Client: My target is a syntaxin N-terminal domain-containing protein from the NPAAA clade.

Target sequence: MGALHAEEQFLHGRRKLRQAGKQIRNVIQSAYKIERRAGGLKDILGELPKREASIFRSQVSKLASEAKKEKRSLSKEISKISNYGISV

Starting minibinder: MKKKKKKKKKGETEEERRRRKVFRRLFQEILALMLDALETAGRSSGKNGKRLVKIVKSASKLLINFLEFVKENEKKKK

Here is the predicted structure of the unmutated complex.
Amino acid sequence: MGALHAEEQFLHGRRKLRQAGKQIRNVIQSAYKIERRAGGLKDILGELPKREASIFRSQVSKLASEAKKEKRSLSKEISKISNYGISV
Amino acid sequence: MKKKKKKKKKGETEEERRRRKVFRRLFQEILALMLDALETAGRSSGKNGKRLVKIVKSASKLLINFLEFVKENEKKKK
Repeated sequence: MGALHAEEQFLHGRRKLRQAGKQIRNVIQSAYKIERRAGGLKDILGELPKREASIFRSQVSKLASEAKKEKRSLSKEISKISNYGISV
Repeated sequence: MKKKKKKKKKGETEEERRRRKVFRRLFQEILALMLDALETAGRSSGKNGKRLVKIVKSASKLLINFLEFVKENEKKKK
């Protein structure tokens, strides 16, 4: 009796984690896309004179770093969900 | 490029044309980045959406600074 209720709550929790994992994976893909675009922006900046490119270089690098940081943080969340044996 | 087709702006040097193309590419990529970030933030829920807000703010800052740079560059050319 008590074991059935605990197992039912456990299965419900697993479904919620799977749903969260899928949403997290979608956000990770977006952060990856943003990081890739920041890399492309740095390449385009290299076609400008150094003085002008330097105006934006720090902003582009910061954006790339923030996207990378968020991707790493979300990847850790995915790893936690996978450790429960939930495929995402 | 050299082949045919693309019309040059009258009075524009080759360097000015190349620079205009670079500015167009920069604008297009920054705008695409901003739109991707906005789309993802709108779809995300809870904590993940809040993390993406930081990225959207950074992309908005980059876009605004680029537009101000272009505006100031036009003034300098008089």

How does the binder sit?

Consultant: The prediction finds no reliable placement for this 78-residue helical design. All structures and outcomes we discuss are computed, and none is measured. Mutations always refer to the binder.

Client: Does A59Y leave predicted binding unchanged?

Consultant: No, predicted binding goes down. This puts a large ring in place of a methyl group on the binder's second helix. Neither version docks convincingly, so contacts cannot explain the drop.

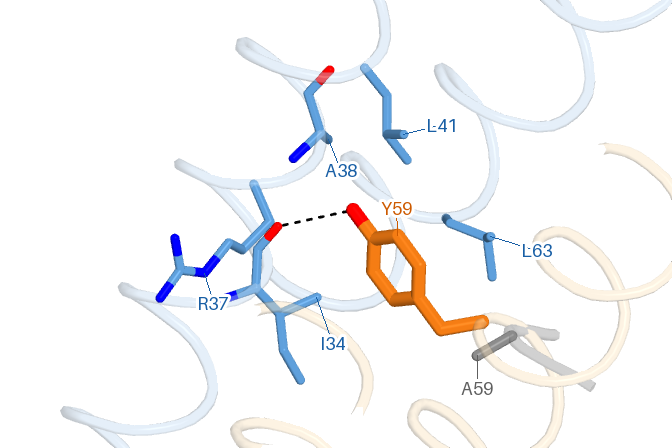
A59Y near target I34, R37 and L63, with the old side chain gray, the new one orange and target residues blue. In every panel, a dashed line is a polar contact in that particular model; the description keeps to bonds found in a majority of the models.

Client: Any predicted binding penalty from E29D/A59L?

Consultant: Yes, a penalty. The first helix gets a shorter acid and the second a bulkier hydrophobe, but the placement remains uncertain, and so does the cause.

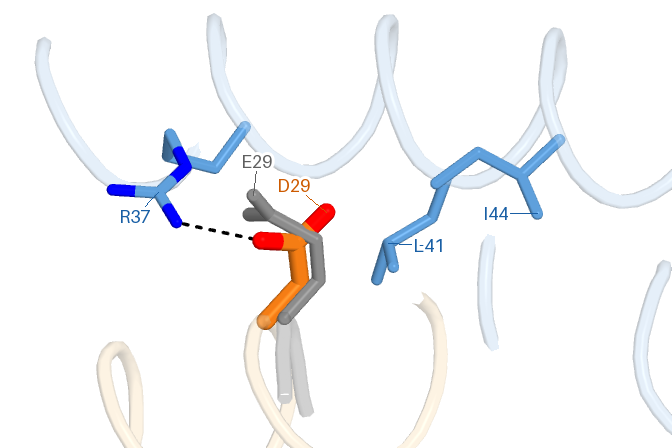
E29D with target R37, L41 and I44.

Client: If L33F were made, would modelled binding suffer?

Consultant: No, it is predicted to improve, making this the current lead. The binder now settles into place, with F33 on its first helix against target I34, R37, A38 and L63. The broad ring probably covers this largely nonpolar patch better than leucine can.

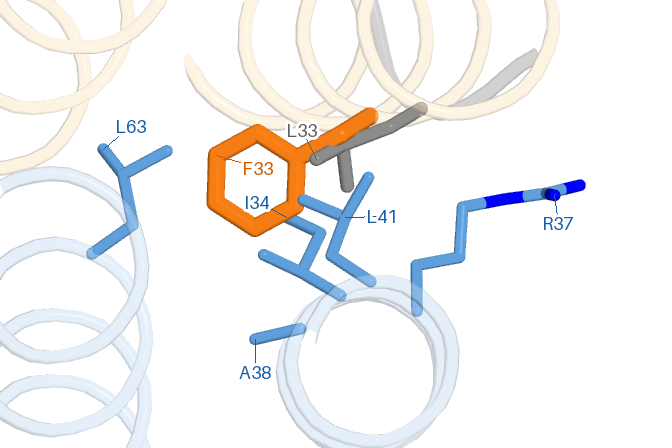
L33F with target I34, R37, A38 and L63.

Client: Claim: the I30V candidate is a better predicted binder than the current lead. Agree or disagree?

Consultant: Disagree; it is predicted to bind worse. Binder I30 only grazes target L41, yet with valine the placement becomes uncertain again. So faint a contact hardly explains that.

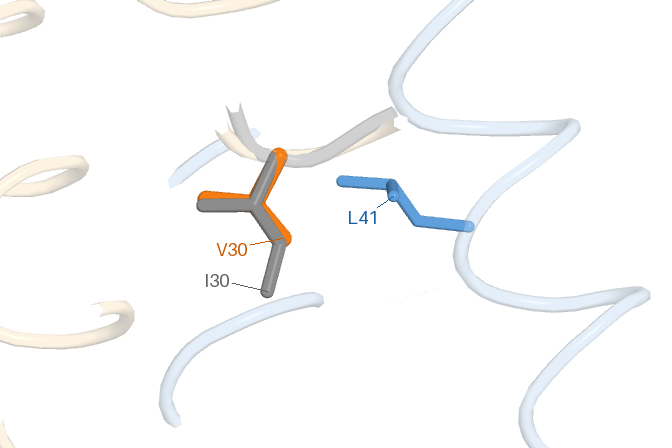
I30V beside target L41.

Client: Explain what N48H/L52F does to predicted binding.

Consultant: It greatly enhances predicted binding, and both mutations enter the current lead. On the second helix, N48 hydrogen-bonds to target S73 and E77; histidine bonds to E70 and E77 and lies against S73 and L74. L52 touches only target E70, whereas phenylalanine also reaches I34 and L74. Binder K47 gains a salt bridge to target E77 too. The rings plausibly fill this region better, though I cannot divide the credit.

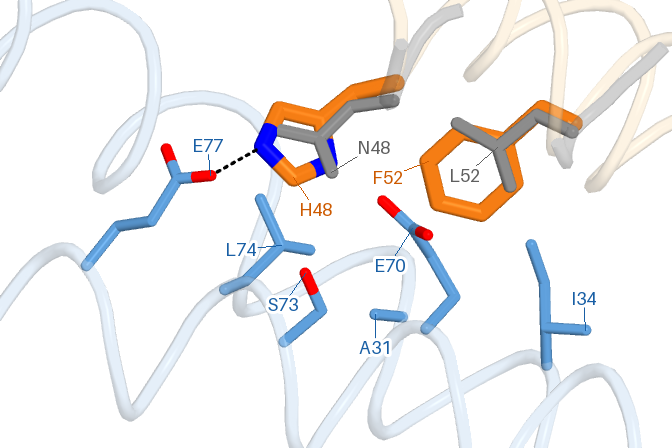
N48H/L52F with target I34, E70, S73, L74 and E77.

Client: Does L26A/F33Y leave modelled binding unchanged?

Consultant: No, modelled binding falls. On the first helix, L26 covers target I44 and L45, while alanine keeps only L45. Y33 adds a hydrogen bond to the backbone of target L63 but loses L41. Reduced hydrophobic coverage at either position could be responsible.

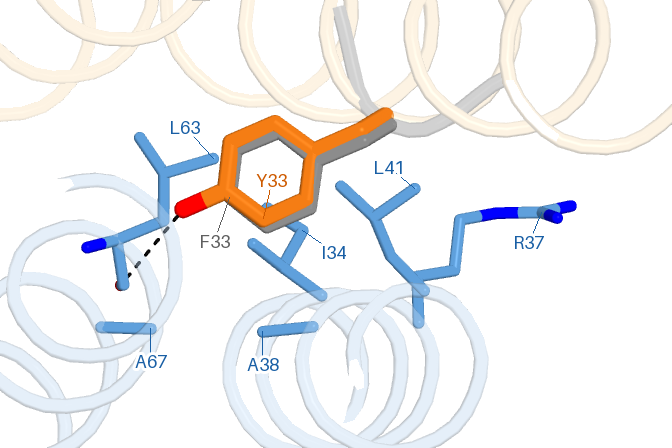
F33Y with target I34, R37, L41 and L63.

Client: Any predicted penalty from R51N?

Consultant: None predicted, and no bonus either. On the second helix, R51 makes a salt bridge to target E70 and a hydrogen bond to S73. Asparagine gives up both but hydrogen-bonds to E70, so the charge seems dispensable. The current lead keeps arginine.

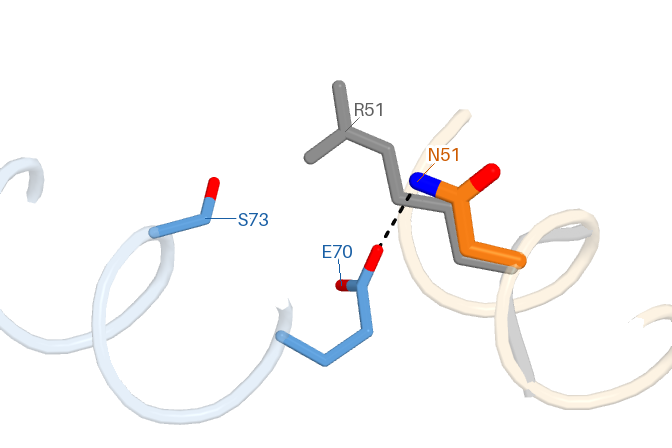
R51N with target E70 and S73.

Client: With R18I/E29D, would predicted binding suffer?

Consultant: Yes, it is expected to suffer. Isoleucine loses R18's hydrogen bond to the backbone of target E47. D29 still touches target L41 and I44 but lacks E29's salt bridge to R37, perhaps because aspartate is too short. Either loss could matter.

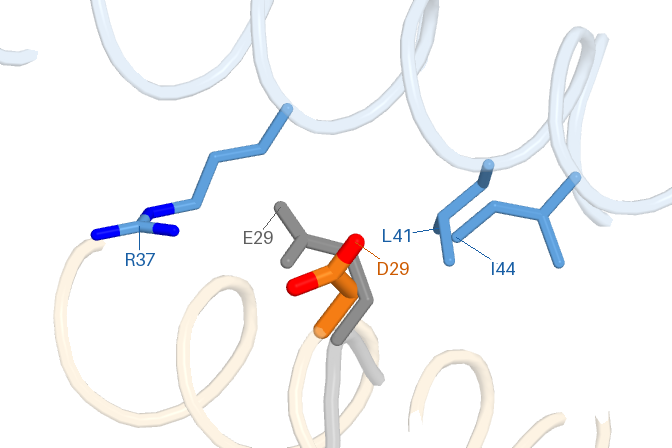
E29D with target R37, L41 and I44.

Client: Claim: V22I/F52L beats the current lead in predicted binding. Agree?

Consultant: Disagree; it is predicted to bind far worse. On the first helix, I22 meets target E47 and L48 just as valine does. L52, however, only brushes target V27, I34 and E70, where phenylalanine rests against I34, E70 and L74. I suspect the missing ring, although it is not isolated here.

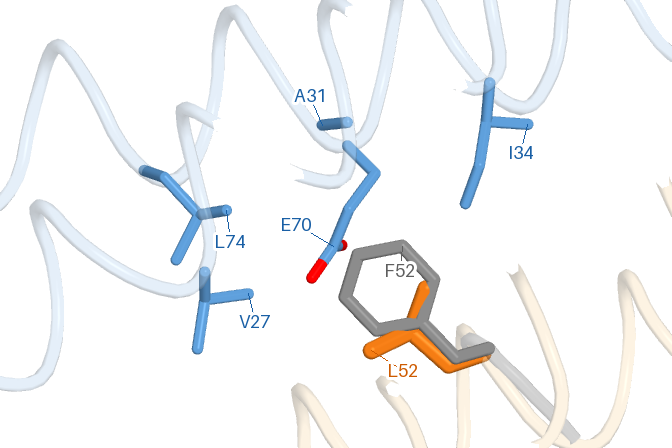
F52L with target V27, I34, E70 and L74.

Client: What does L26A/E29K do to modelled binding?

Consultant: It severely impairs modelled binding, leaving no dependable placement. Alanine shrinks the side chain covering target I44 and L45, while lysine puts a positive charge where E29 pairs with target R37. Lost packing and repulsion are both plausible causes.

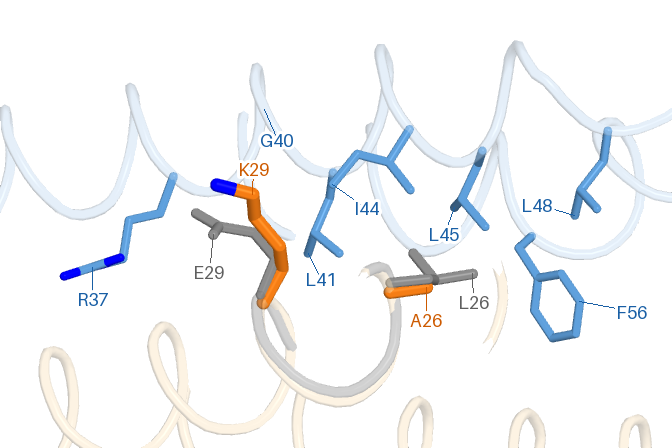
L26A/E29K with target R37, L41, I44 and L45.

Client: Does L26K/R51L leave predicted binding unchanged?

Consultant: No, predicted binding drops sharply, and again the binder has no clear position. Lysine brings a charge to the greasy patch at target I44 and L45, and leucine cannot make R51's polar bonds to target E70 and S73. Since position 51 tolerates asparagine, L26K is the likelier cause, though losing polarity at 51 may contribute.

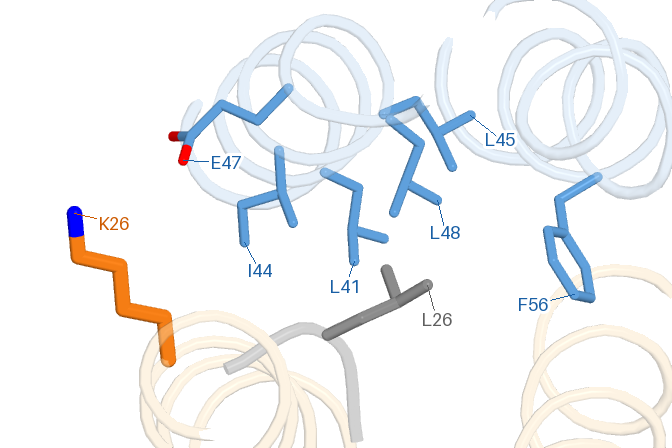
L26K, laid onto the current lead's pose, with target L41, I44, L45 and F56.

Client: Any modelled penalty from R18Y/R19Y?

Consultant: None, and no predicted bonus, so the current lead stays. Early in the first helix, Y18 hydrogen-bonds to target E47, whose backbone R18 engages. Y19 trades a salt bridge with target E52 for contact with L48 and P49. The exchanges appear to balance.

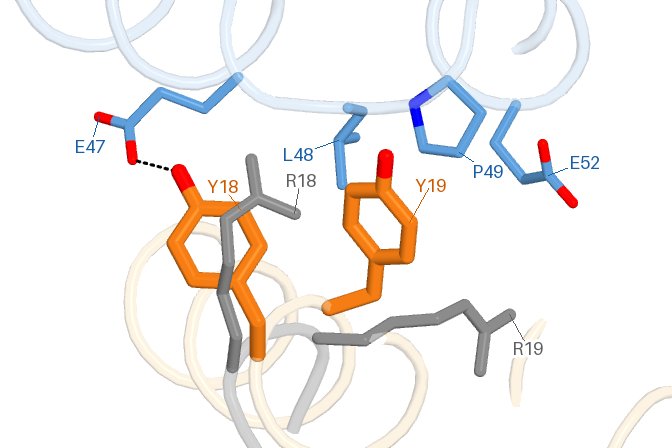
R18Y/R19Y with target E47, L48, P49 and E52.

Client: If F69Y were made, would predicted binding suffer?

Consultant: No, it is expected to hold steady, and we keep phenylalanine. Both rings, late in the second helix, rest on target E52, I55 and F56. The hydroxyl adds a hydrogen bond to E52, while binder N65 loses contact with target Q59, for no net benefit.

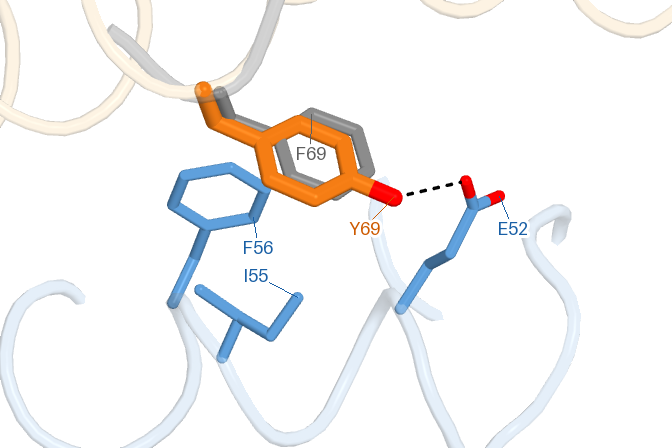
F69Y with target E52, I55 and F56.

Client: Claim: D36E/I55M is a better predicted binder than the current lead. Agree?

Consultant: Agree, it is predicted to bind better and becomes the current lead. On the first helix, D36 forms salt bridges with target K33 and R37; glutamate keeps K33, drops R37 and touches I34. On the second, methionine extends I55's contact with target E66 to A67 and E70. Binder R43 gains a hydrogen bond to target N26, though F33 loses target L41 and F52 loses target L74. Longer reach may help, but neither mutation is tested alone.

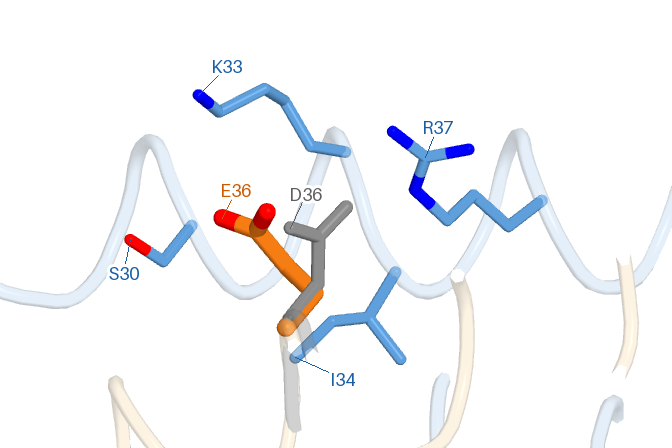
D36E with target S30, K33, I34 and R37.

Client: Explain what E14P/R51N does to predicted binding.

Consultant: It leaves predicted binding about the same, so neither mutation is kept. Position 14 makes no lasting target contact as glutamate or proline. N51 again replaces arginine's bonds to target E70 and S73 with a hydrogen bond to E70, which apparently suffices.

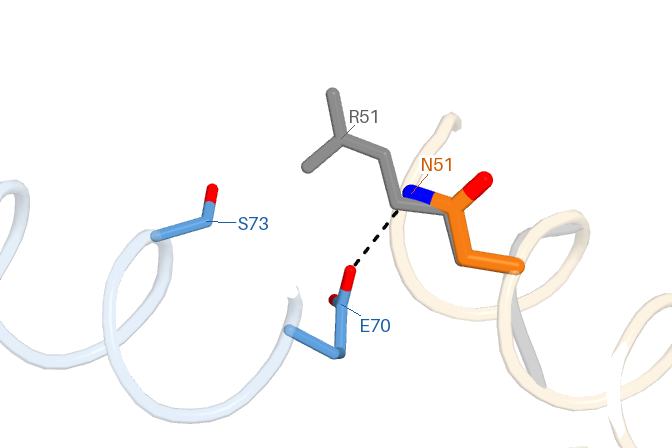
R51N with target E70 and S73.

Client: Does V22I/A59I leave modelled binding unchanged?

Consultant: No, modelled binding declines. I22 still meets target E47 and L48, and I59 meets target L63 as alanine does. Elsewhere some packing is gained, but binder R43 and R51 lose hydrogen bonds to target N26 and S73, respectively. The extra bulk may shift the helices.

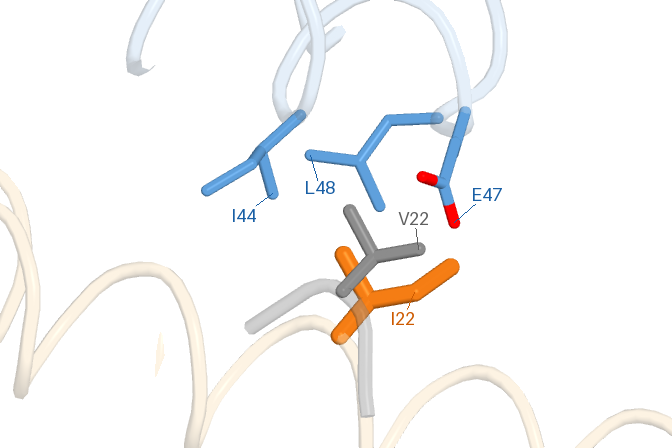
V22I with target I44, E47 and L48.

Client: Any predicted penalty from I30V/H48K?

Consultant: Yes, a predicted penalty, even though V30 sits closer against target L41. K48 forms a salt bridge with target E77 and touches I24 and L74, but loses histidine's hold on E70. Binder K47 also loses its bridge to E77, so the lysines may compete. Since I30V alone fares worse in an earlier background, H48K need not be the cause.

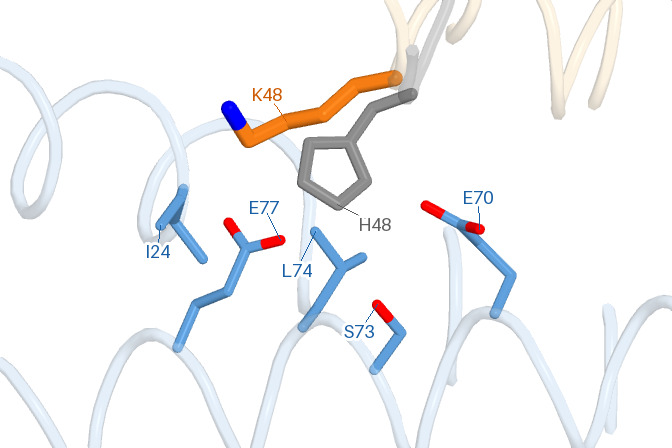
H48K with target I24, E70, L74 and E77.

Client: With S58T/K61F, would predicted binding suffer?

Consultant: No, it is predicted to hold steady, and the current lead stands. On the second helix, T58 keeps serine's hydrogen bond to target E66 and adds contact with K62 and L63. K61 skims target Q59, while F61 has a backbone hydrogen bond with it, which needs no ring. Added contacts do not always pay.

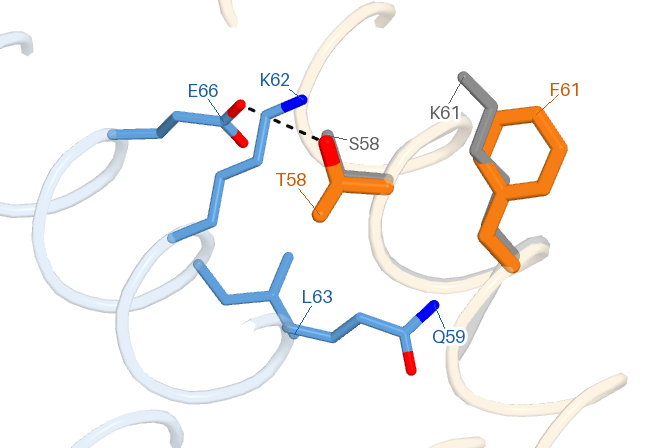
S58T/K61F with target Q59, K62, L63 and E66.

Client: Claim: R19G/F52M outdoes the current lead in predicted binding. Agree?

Consultant: Disagree; it is predicted to bind far worse. Glycine loses R19's salt bridge to target E52 and may loosen the helix. M52 still touches target I34 and E70, but may fill the space less well than a rigid ring. Tyrosine at 19 loses that bridge without net harm, so the bridge alone is an unlikely explanation.

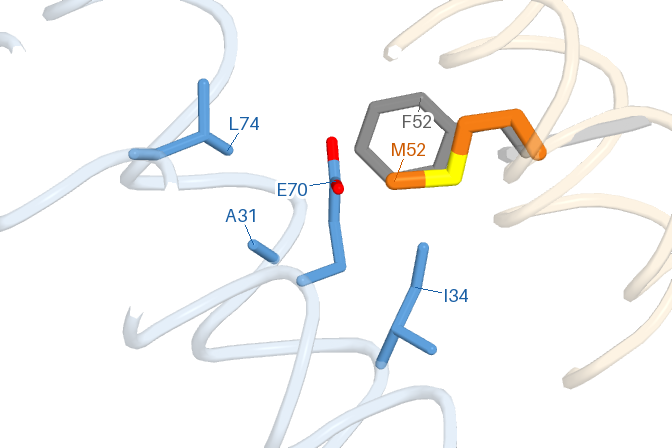
F52M with target A31, I34, E70 and L74.

Client: Which design comes out best overall?

Consultant: The one carrying L33F/D36E/N48H/L52F/I55M. It is predicted to bind far better than the start, with a confidently modelled interface.

Its sequence: MKKKKKKKKKGETEEERRRRKVFRRLFQEILAFMLEALETAGRSSGKHGKRFVKMVKSASKLLINFLEFVKENEKKKK

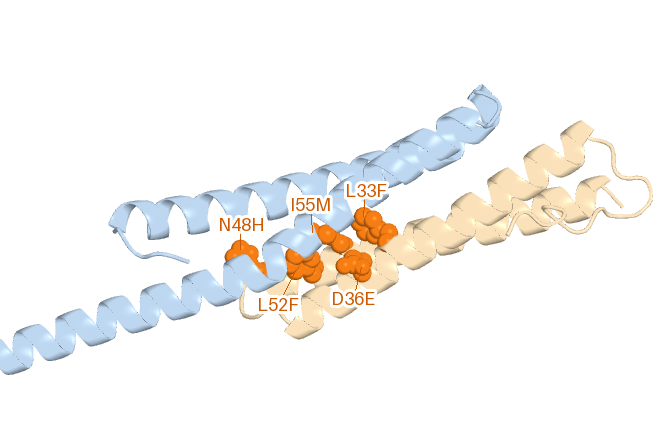
The whole final complex, with the target pale blue, the binder pale orange and side chains that differ from the start as orange spheres.

Client: So what does this target want from a binder?

Consultant: The predictions favor a hydrophobic center spanning both binder helices. F33, the only gain isolated by a single mutation, covers target I34, R37, A38 and L63, while F52 meets target I34 and E70. Binder L26 covers target I44 and L45, M55 reaches target E66, A67 and E70, and binder L62, F66 and F69 gather around target F56.

Around that center, they favor matching polar groups: binder glutamates at 29 and 36 for target R37 and K33, and histidine at 48 for target E70 and E77. Binder positions 14, 18, 19, 51, 58, 61 and 69 accept certain substitutions with little predicted change.

They disfavor leucine or methionine at binder position 52, alanine or lysine at 26, aspartate or lysine at 29, valine at 30 and bulkier residues at 59. Most of those warnings come from paired mutations, so the individual blame remains an inference.